The surface this nanobody covers on gluconate 2-dehydrogenase subunit 3, from Alteromonadaceae, is built from several helices and the loops around them. It mixes aromatic and aliphatic side chains with charged ones and stretches of accessible backbone. Every structure and outcome here is a computed view of that interface, and none is a laboratory measurement.

Target sequence: MYRYLLSCLLFISTLTIAQTDAPADQVVTVAGKSFLKSNFEQPAKKDEQDEENNQLRQDIFYFSQVNAFVLRTLVEDYAEHNQITPKPEHVEGFKQAYASAGLSEEKLASLANFNALRFATDKHMYEQLGGRVVFDQGHPKMPIEAYSKLLMTYKQSGRLVFHEQKYESLFWKSLERPDALEIPPQDVKYDSPWWMSVAR

Starting nanobody: EVQLVESGGGLVQPGGSLRLSCAASGFSLHLFTMHWVRQAPGKGLEWIGRISIIGITSYAPSLKSLVTISRDNSKNTLYLQMNSLRAEDTATYYCVRGPLTGFDYDEPHWGQGTTVTVSS

Co-folded model of the target and the binder:
């Protein structure tokens, strides 16, 4: 009787336990979410005759994916904690402005939702943290110093952890932006997203 | 299908000028940051410059006085004007489509390249 009851309990327990013990698979963790080595998208076709160039393109693409994961997850976590949501008109305006970008409907919708969220989040972060705002390709009024302050807070509290040192070094260096075009404080306005006027 | 096709390469004498073209299809060029990159024989990739979605250009410091990037949205074409060409400017030249927006790091799309040879 005792062994039978124990066998039933063990069977039920084994059906409900799902754990991973493999921190070696993790590349970076942000706000409890992890980017895994298995999450890397591979480059499209390789030039079979130029392995050095293929390796360089792969390294750039991998770092870009890690960088995007950190920054997108930061935006989403900050927005959640501050009850920030994208405005529907900004989402719709993005879809209209970027209709000719050669994207699937699914990809366009995903980008529209994220970029509308990021605009509202950037506005809030700048209002709270201030600092340098730079023009960056694909991020025309990036509050870079507010991002750096927030990311350092996440690091110091254990909510940002790089499990591979090479990506951490590259990440922080990518935020320095010493030659970026700085937007003077009087010109920093978050009245409307840039794409609401780009469709011309 | 997204395509980038460079043209205008060839043999040119030192001190000469050349304009390279990059014809884009499958997307609207003005919605993306576009780059010019080159690779000399046996060397690594060298970034030349870019033009942003709002038309702001930026160049490698060593090339700033020698090159100009422009675009023609009606022809969906990117241009690289090169002046005062030297033997060291011999390379394959690529146009590259950058990311649509920040924090969206799709794989960059590369053209096939066009070869410039600077030789007397």
């Amino acid at each position: 009787m005792y062994r039978y009851l124990l066998s039933c309990l063990l069977f039920i327990s084994t059906l409900t336990i799902a754990q991973t013990d493999a921190p070696a698979d993790q590349v970076v963790t942000v706000a409890g979410k992890s980017f895994l080595k298995s999450n890397f998208e591979q480059p499209a076709k390789k030039d079979e005759q130029d392995e050095e160039n293929n390796q360089l393109r792969q390294d750039i693409f991998y770092f870009s994916q890690v960088n995007a994961f950190v920054l997108r997850t930061l935006v989403e976590d900050y927005a959640e904690h501050n009850q920030i949501t994208p405005k529907p008109e900004h989402v719709e305006g993005f879809k209209q402005a970027y209709a000719s970008a050669g994207l699937s409907e699914e990809k366009l919708a995903s980008l529209a939702n994220f970029n509308a969220l990021r605009f509202a989040t950037d506005k809030h972060m700048y209002e709270q943290l201030g600092g340098r705002v730079v023009f960056d390709q694909g991020h025309p009024k990036m509050p870079i110093e507010a991002y750096s302050k927030l990311l350092m807070t996440y690091k110091q509290s254990g909510r940002l952890v790089f499990h591979e040192q090479k990506y951490e070094s590259l990440f922080w260096k990518s935020l320095e932006r010493p030659d970026a075009l700085e937007i003077p404080p009087q010109d920093v306005k978050y009245d409307s997203p840039w794409w609401m006027s780009v469709a011309r | 299908e997204v395509q980038l096709v460079e043209s205008g390469g060839g043999l040119v004498q030192p001190g000469g000028s050349l304009r390279l073209s990059c014809a884009a299809s499958g997307f609207s060029l003005h919605l993306f940051t576009m780059h010019w990159v080159r690779q000399a024989p046996g060397k690594g990739l060298e970034w030349i410059g870019r033009i942003s979605i709002i038309g702001i250009t930026s160049y490698a410091p060593s090339l700033k006085s020698l090159v100009t990037i422009s675009r023609d949205n009606s022809k969906n074409t990117l241009y690289l004007q090169m002046n005062s060409l030297r033997a060291e400017d011999t390379a394959t030249y690529y146009c590259v489509r950058g990311p649509l927006t920040g924090f969206d790091y799709d794989e960059p799309h590369w053209g096939q390249g066009t070869t410039v040879t600077v030789s007397s």

Residues are numbered sequentially along each chain, without an antibody numbering scheme. Each design is made from, and compared with, the best one so far, which I call the parent sequence. Substitutions are always in the binder.

Binder L31, in CDR1, rests against target Y98 and A101. Does L31M gain or lose affinity? Neither, by the prediction, so the parent sequence stays. Methionine touches target A97, Y98 and V198, and the pose shifts, adding contacts elsewhere but breaking the salt bridge from binder D104 to target K107. The gains and losses may simply cancel.

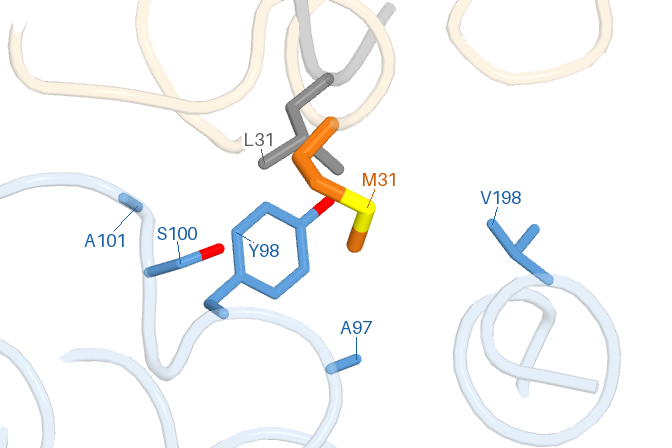
L31M, with the old side chain in gray, the new one in orange, and target residues including A97, Y98 and V198 in blue. Each close-up shows one of several predicted models, with close polar atoms joined by dashes; the description keeps to bonds found in a majority of the models.

In CDR3, binder G102 uses its backbone to hydrogen bond with target R118 and G138. Is binding diminished by G102P? No, it is predicted to be greatly enhanced, and this becomes the parent sequence. Proline gives up those bonds and only grazes target N67, A68, L71 and D136, while the backbone of neighboring binder F103 gains a hydrogen bond to target R72. Such light contacts hardly explain the result. Proline restricts a backbone that glycine leaves flexible, so it may hold the loop in a useful shape.

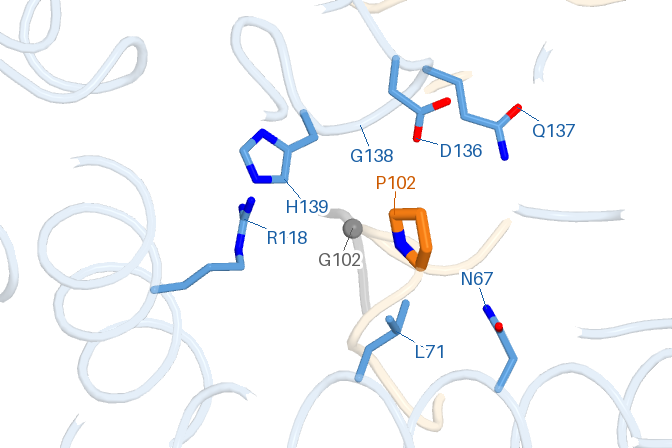
G102P among target N67, L71, R118, D136 and G138.

Binder T33 touches target Q137 and hydrogen bonds to its backbone, binder I54 leans on target F135, and binder T101 skims target N115, R118 and G138. Is T33V/I54F/T101D a gain, a loss or a wash? A predicted wash, and none of it is kept. Valine loses the hydrogen bond, phenylalanine extends its reach to target P140 and W194, and aspartate forms a salt bridge with target R118. These could offset one another, but their separate effects are hidden.

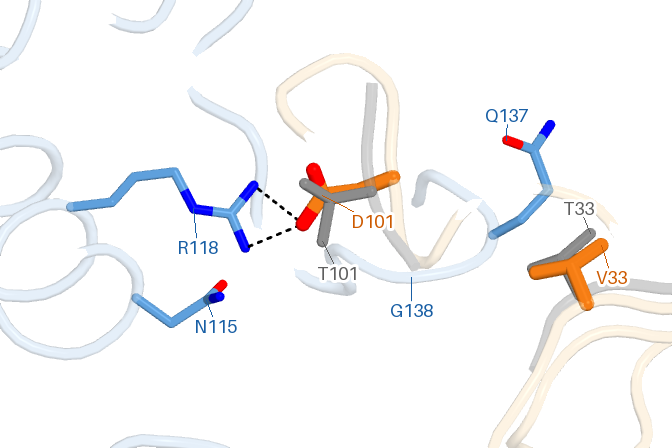
T101D and T33V with target N115, R118, Q137 and G138.

Binder G26 lightly brushes target A101 and G102, while binder F103 sits in a pocket lined by target L71, R72, V75, F114, R118, H139, M142 and Y147. With G26W/F103E, does the binder hold on any differently? Yes, its modelled hold weakens, and the design is dropped. Tryptophan makes almost no contact. Glutamate pairs with target R118 but loses V75, H139, M142 and Y147 of the pocket. A salt bridge probably cannot repay putting a charge in such greasy surroundings, though neither substitution is tested alone.

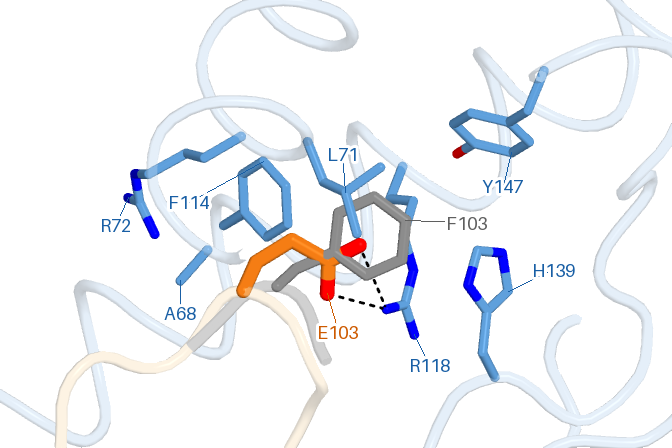
F103E surrounded by target L71, R72, F114, R118 and Y147.

Binder H35 has only a glancing contact with target Q137. Does affinity rise or fall with H35Q? The computed affinity does neither, and histidine stays. Glutamine meets the same residue just as faintly, which suggests that the interface asks little of this side chain.

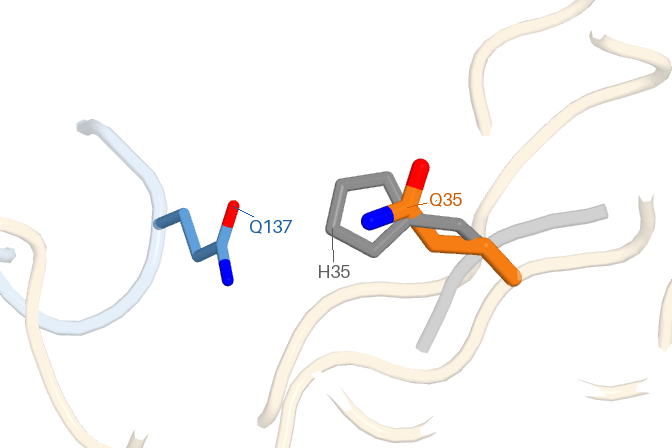
H35Q beside target Q137.

Binder L31 still lies against target Y98 and A101, and binder F103 fills its pocket. Does L31N/F103Q diminish binding? Yes, predicted binding falls sharply, and the parent sequence stands. Asparagine loses target A101. Glutamine hydrogen bonds to target R118 and keeps L71, R72 and F114 of the pocket, but lets go of the rest. The blame cannot be divided, yet a neutral polar residue at 103 sheds much the same packing as a charged one.

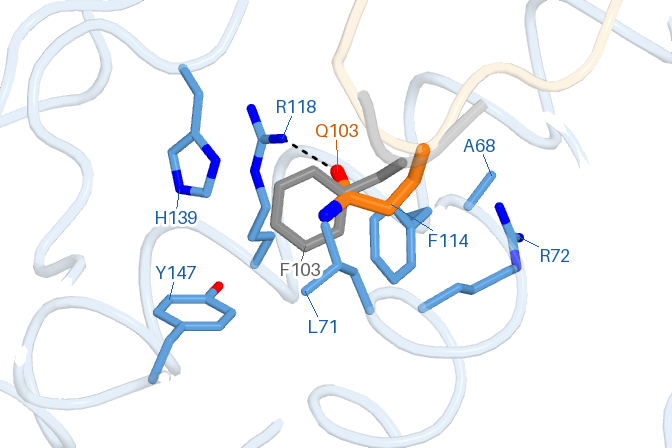
F103Q with target L71, R72, F114, R118 and H139.

Binder F27 touches target A101, and binder R50, in CDR2, lies against target Q137. A quick check on F27V/R50Y: gain, loss or wash? A loss in the prediction, so both are left behind. Each new residue keeps its predecessor's partner, and binder H35 even adds a hydrogen bond to target Q137. The contacts do not explain this one.

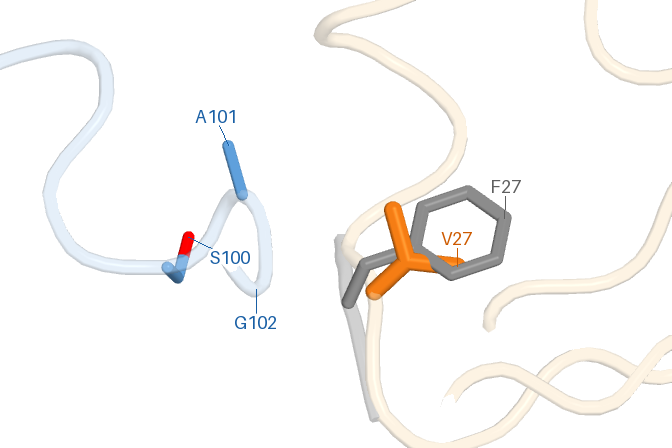
F27V next to target S100, A101 and G102.

Binder I54 contacts target F135, and binder Y105 lies along a target helix at A68, F69 and R72. If we swap in I54F/Y105P, does the grip change? Yes, the binder is predicted to hold on better, and both substitutions enter the parent sequence. The phenylalanine ring spans target F135, P140 and W194, a nonpolar patch well suited to an aromatic. Proline sits against target Q65 and A68 and may stiffen CDR3 further. Either or both could be responsible.

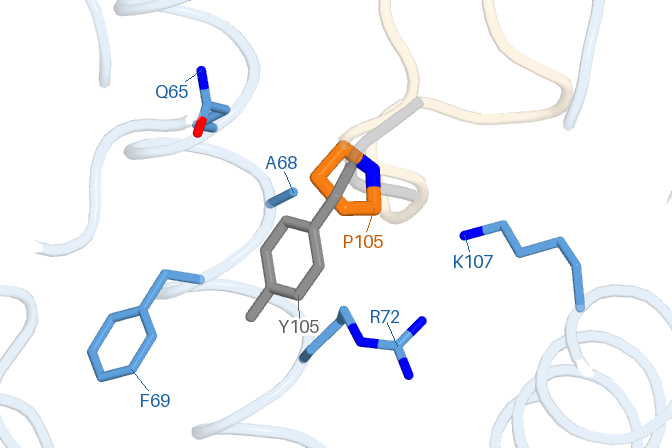
Y105P alongside target Q65, A68, F69 and R72.

Back in CDR1, binder F27 rests on target A101. Does F27T cost affinity or add to it? The prediction shows neither, and phenylalanine remains. Threonine trades the packing for a hydrogen bond to the backbone of target A101, so a large ring seems optional here.

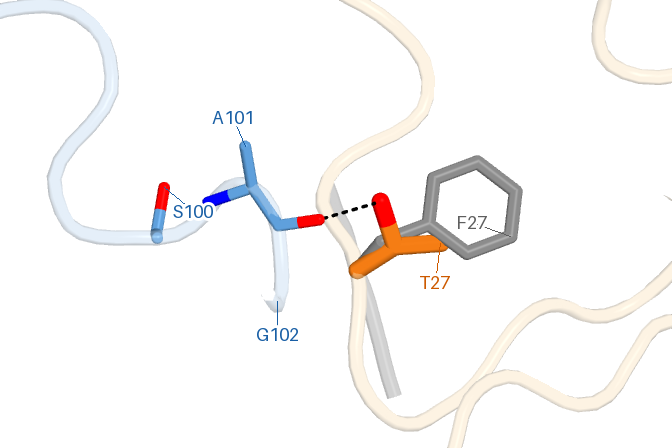
F27T near target S100, A101 and G102.

Binder F54 covers target F135, P140 and W194, and binder T101 touches target G138. Binder E107 lies against target P43 and F61 while hydrogen bonding to the backbone of target A44. Is binding diminished in F54D/T101D/E107F? Yes, it is predicted to be severely diminished, and the design is discarded. The binder cannot be placed reliably on the target, so there are no new contacts to read. A charge on the nonpolar patch and the loss of glutamate's hydrogen bond are both plausible causes.

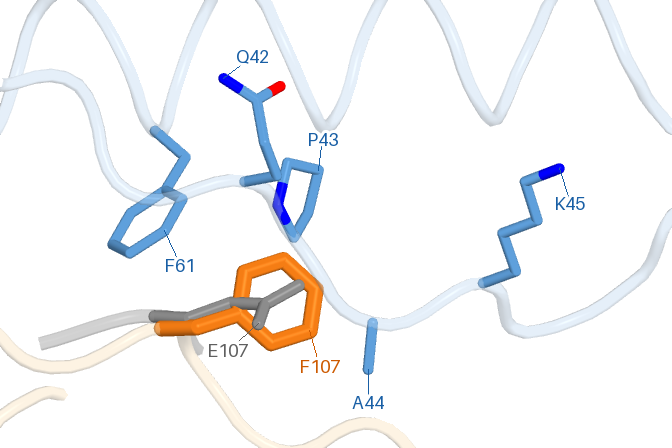
E107F with target P43, A44 and F61.

Binder F32 contacts target A101, binder T33 just reaches target Q137 and G138, and binder R50 leans on that same glutamine. Gain, loss or wash for F32I/T33K/R50L? A computed loss, leaving the parent sequence unchanged. Lysine settles against target Q137, but leucine scarcely reaches it and isoleucine finds no consistent partner. The smaller residues at 32 and 50 may give up more than lysine adds.

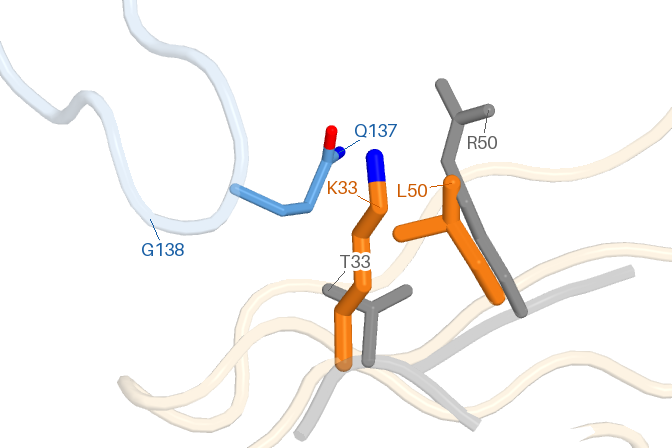
T33K and R50L beside target Q137 and G138.

Binder E107 meets target P43, F61 and the backbone of A44. Does E107V alone alter the binder's hold? Yes, the hold is expected to loosen, so glutamate stays. Valine retains only target F61. It is short and its side chain cannot accept a hydrogen bond, which probably leaves that target loop untethered.

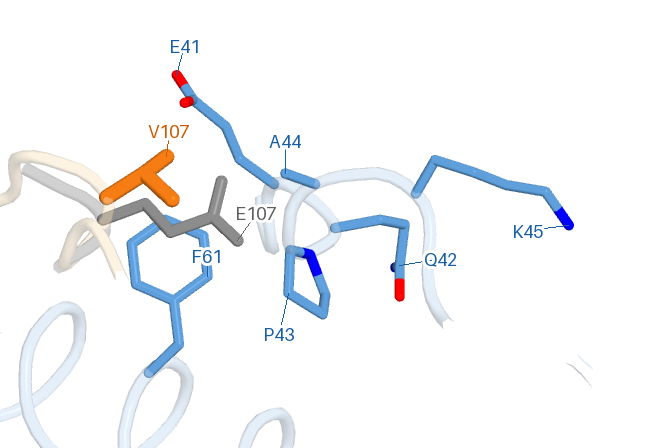
E107V facing target P43, A44 and F61.

Binder F103 is enclosed by target L71, R72, V75, F114, R118, H139 and Y147. Does F103W gain affinity or lose it? It loses predicted affinity and is not carried forward. Tryptophan keeps most of the pocket contacts, picking up target A68 and losing V75. The larger ring presumably sits less comfortably, suggesting that shape matters here as well as aromatic character.

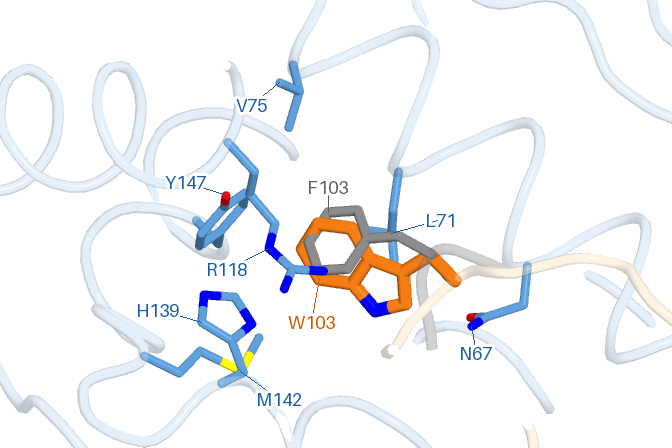
F103W among target L71, V75, R118, H139 and Y147.

The parent sequence still has E107 against target P43 and F61, bonded to the backbone of target A44. Is binding reduced by E107W? Yes, and the predicted drop is large, so the design is set aside. Tryptophan touches both target P43 and F61 but loses the hydrogen bond. Together with the valine result, this suggests that nonpolar contact cannot replace what the carboxylate provides.

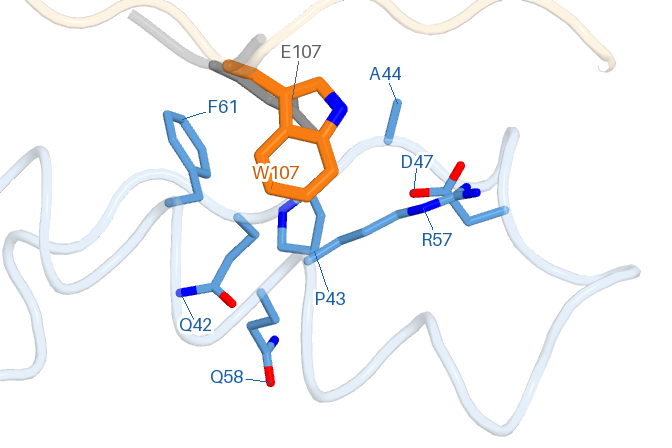
E107W with target P43, A44, D47 and F61.

Binder I53 rests on target W194, and binder E107 has the same partners as before. Is I53L/E107W a gain, a loss or a wash? A modelled loss, and neither is kept. Leucine stays on target W194, while tryptophan touches target P43, R57 and F61, again without the bond to A44. The drop is smaller than with E107W alone, though leucine's unchanged contact does not show why.

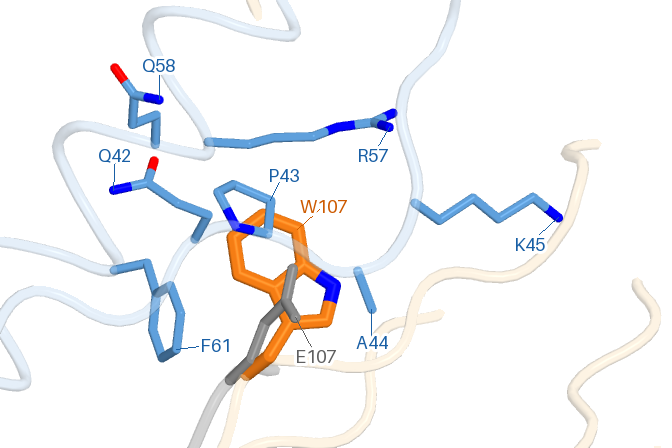
E107W near target P43, A44, R57 and F61.

Binder F27 sits on target A101, binder T33 grazes target Q137 and G138, and binder S58 has no lasting contact with the target. With F27L/T33P/S58D swapped in, does the binder hold on differently? Yes, its predicted hold improves, and this is the new parent sequence. Proline nestles against target Q137, leucine only skims target S100, A101 and G102, and aspartate finds no steady partner. Binder I53 also gains target G138, although binder R50 now lies near the like-charged target R177. Of the substitutions, only proline makes closer contact, but this design cannot assign the credit.

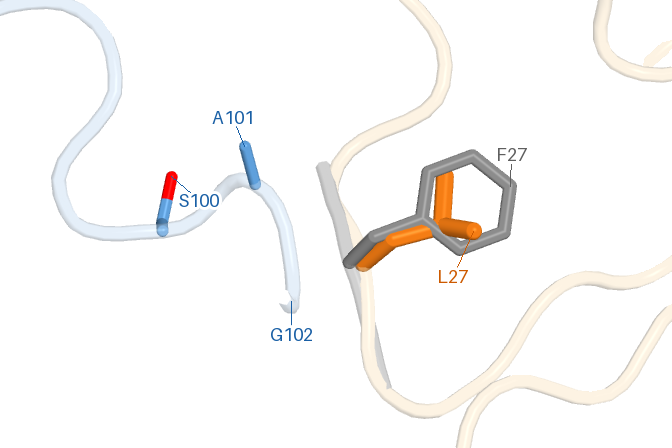
F27L beside target S100, A101 and G102.

Binder P33 now lies against target Q137. Does the reversal P33T lose or gain affinity? It loses a great deal of predicted affinity, so proline stays. Threonine still touches target Q137, but binder I53 loses target G138, and binder D104 moves its salt bridge from target R72 to K107. This single substitution shows that proline matters in this background, probably by shaping the backbone and positioning the neighboring loops.

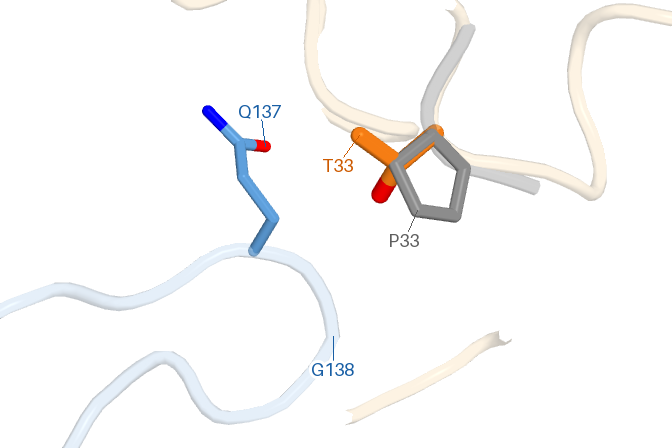
P33T with target Q137 and G138.

Binder T101 hydrogen bonds to target R118 and touches G138 of the target, while binder P105 rests on target A68. Is binding diminished in T101D/P105Y? Yes, it is computed to be weaker, and the parent sequence is retained. Aspartate forms a salt bridge with target R118 but leaves G138, tyrosine contacts target Q65 and A68, and binder D104 loses its salt bridge to target R72. Removing proline may relax CDR3, though aspartate could also contribute.

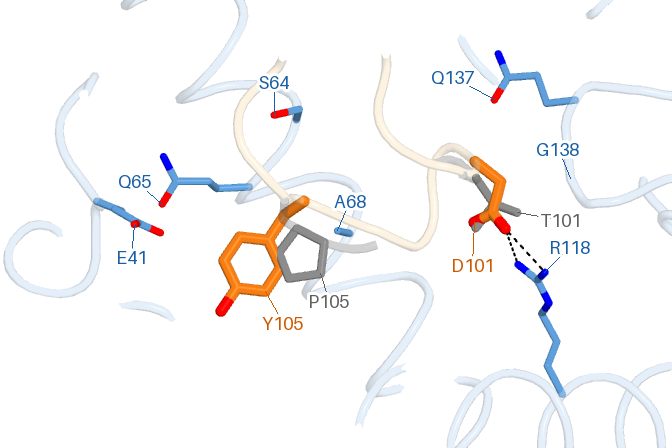
P105Y and T101D with target Q65, A68, R118 and G138.

The best design overall is the starting nanobody with F27L/T33P/I54F/S58D/G102P/Y105P. It is predicted to bind far better than the start, and its interface is modelled with confidence.

Final sequence: EVQLVESGGGLVQPGGSLRLSCAASGLSLHLFPMHWVRQAPGKGLEWIGRISIFGITDYAPSLKSLVTISRDNSKNTLYLQMNSLRAEDTATYYCVRGPLTPFDPDEPHWGQGTTVTVSS

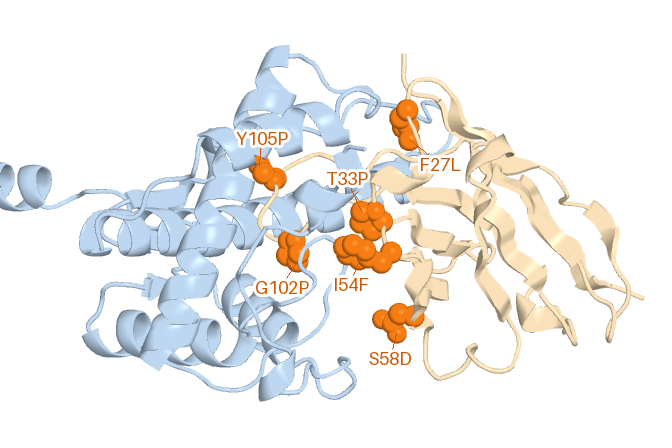
The whole final complex, with the target in pale blue, the binder in pale orange, and side chains that differ from the start as orange spheres.

Against this target, the predictions favor a CDR3 anchored by binder F103 and E107. Phenylalanine suits the pocket around target L71, V75, F114 and Y147, where tryptophan does worse, as do the designs carrying glutamate or glutamine. At binder 107, glutamate both lies against target P43 and F61 and reaches the backbone of target A44, and every design with a hydrophobic replacement falls behind.

They also favor proline at binder 102 and 33, each supported by a single substitution with a large effect, most likely through loop shape. Proline at binder 105 and phenylalanine at 54, the latter over target F135, P140 and W194, are favored as a pair. Binder positions 27, 31 and 35 look more forgiving, accepting threonine, methionine and glutamine respectively.

The things to avoid, on these predictions, are polar or oversized residues at binder 103, hydrophobic ones at 107, and removing the prolines. A new salt bridge is also a poor guide on its own, since no design that adds one to target R118 improves on its parent sequence.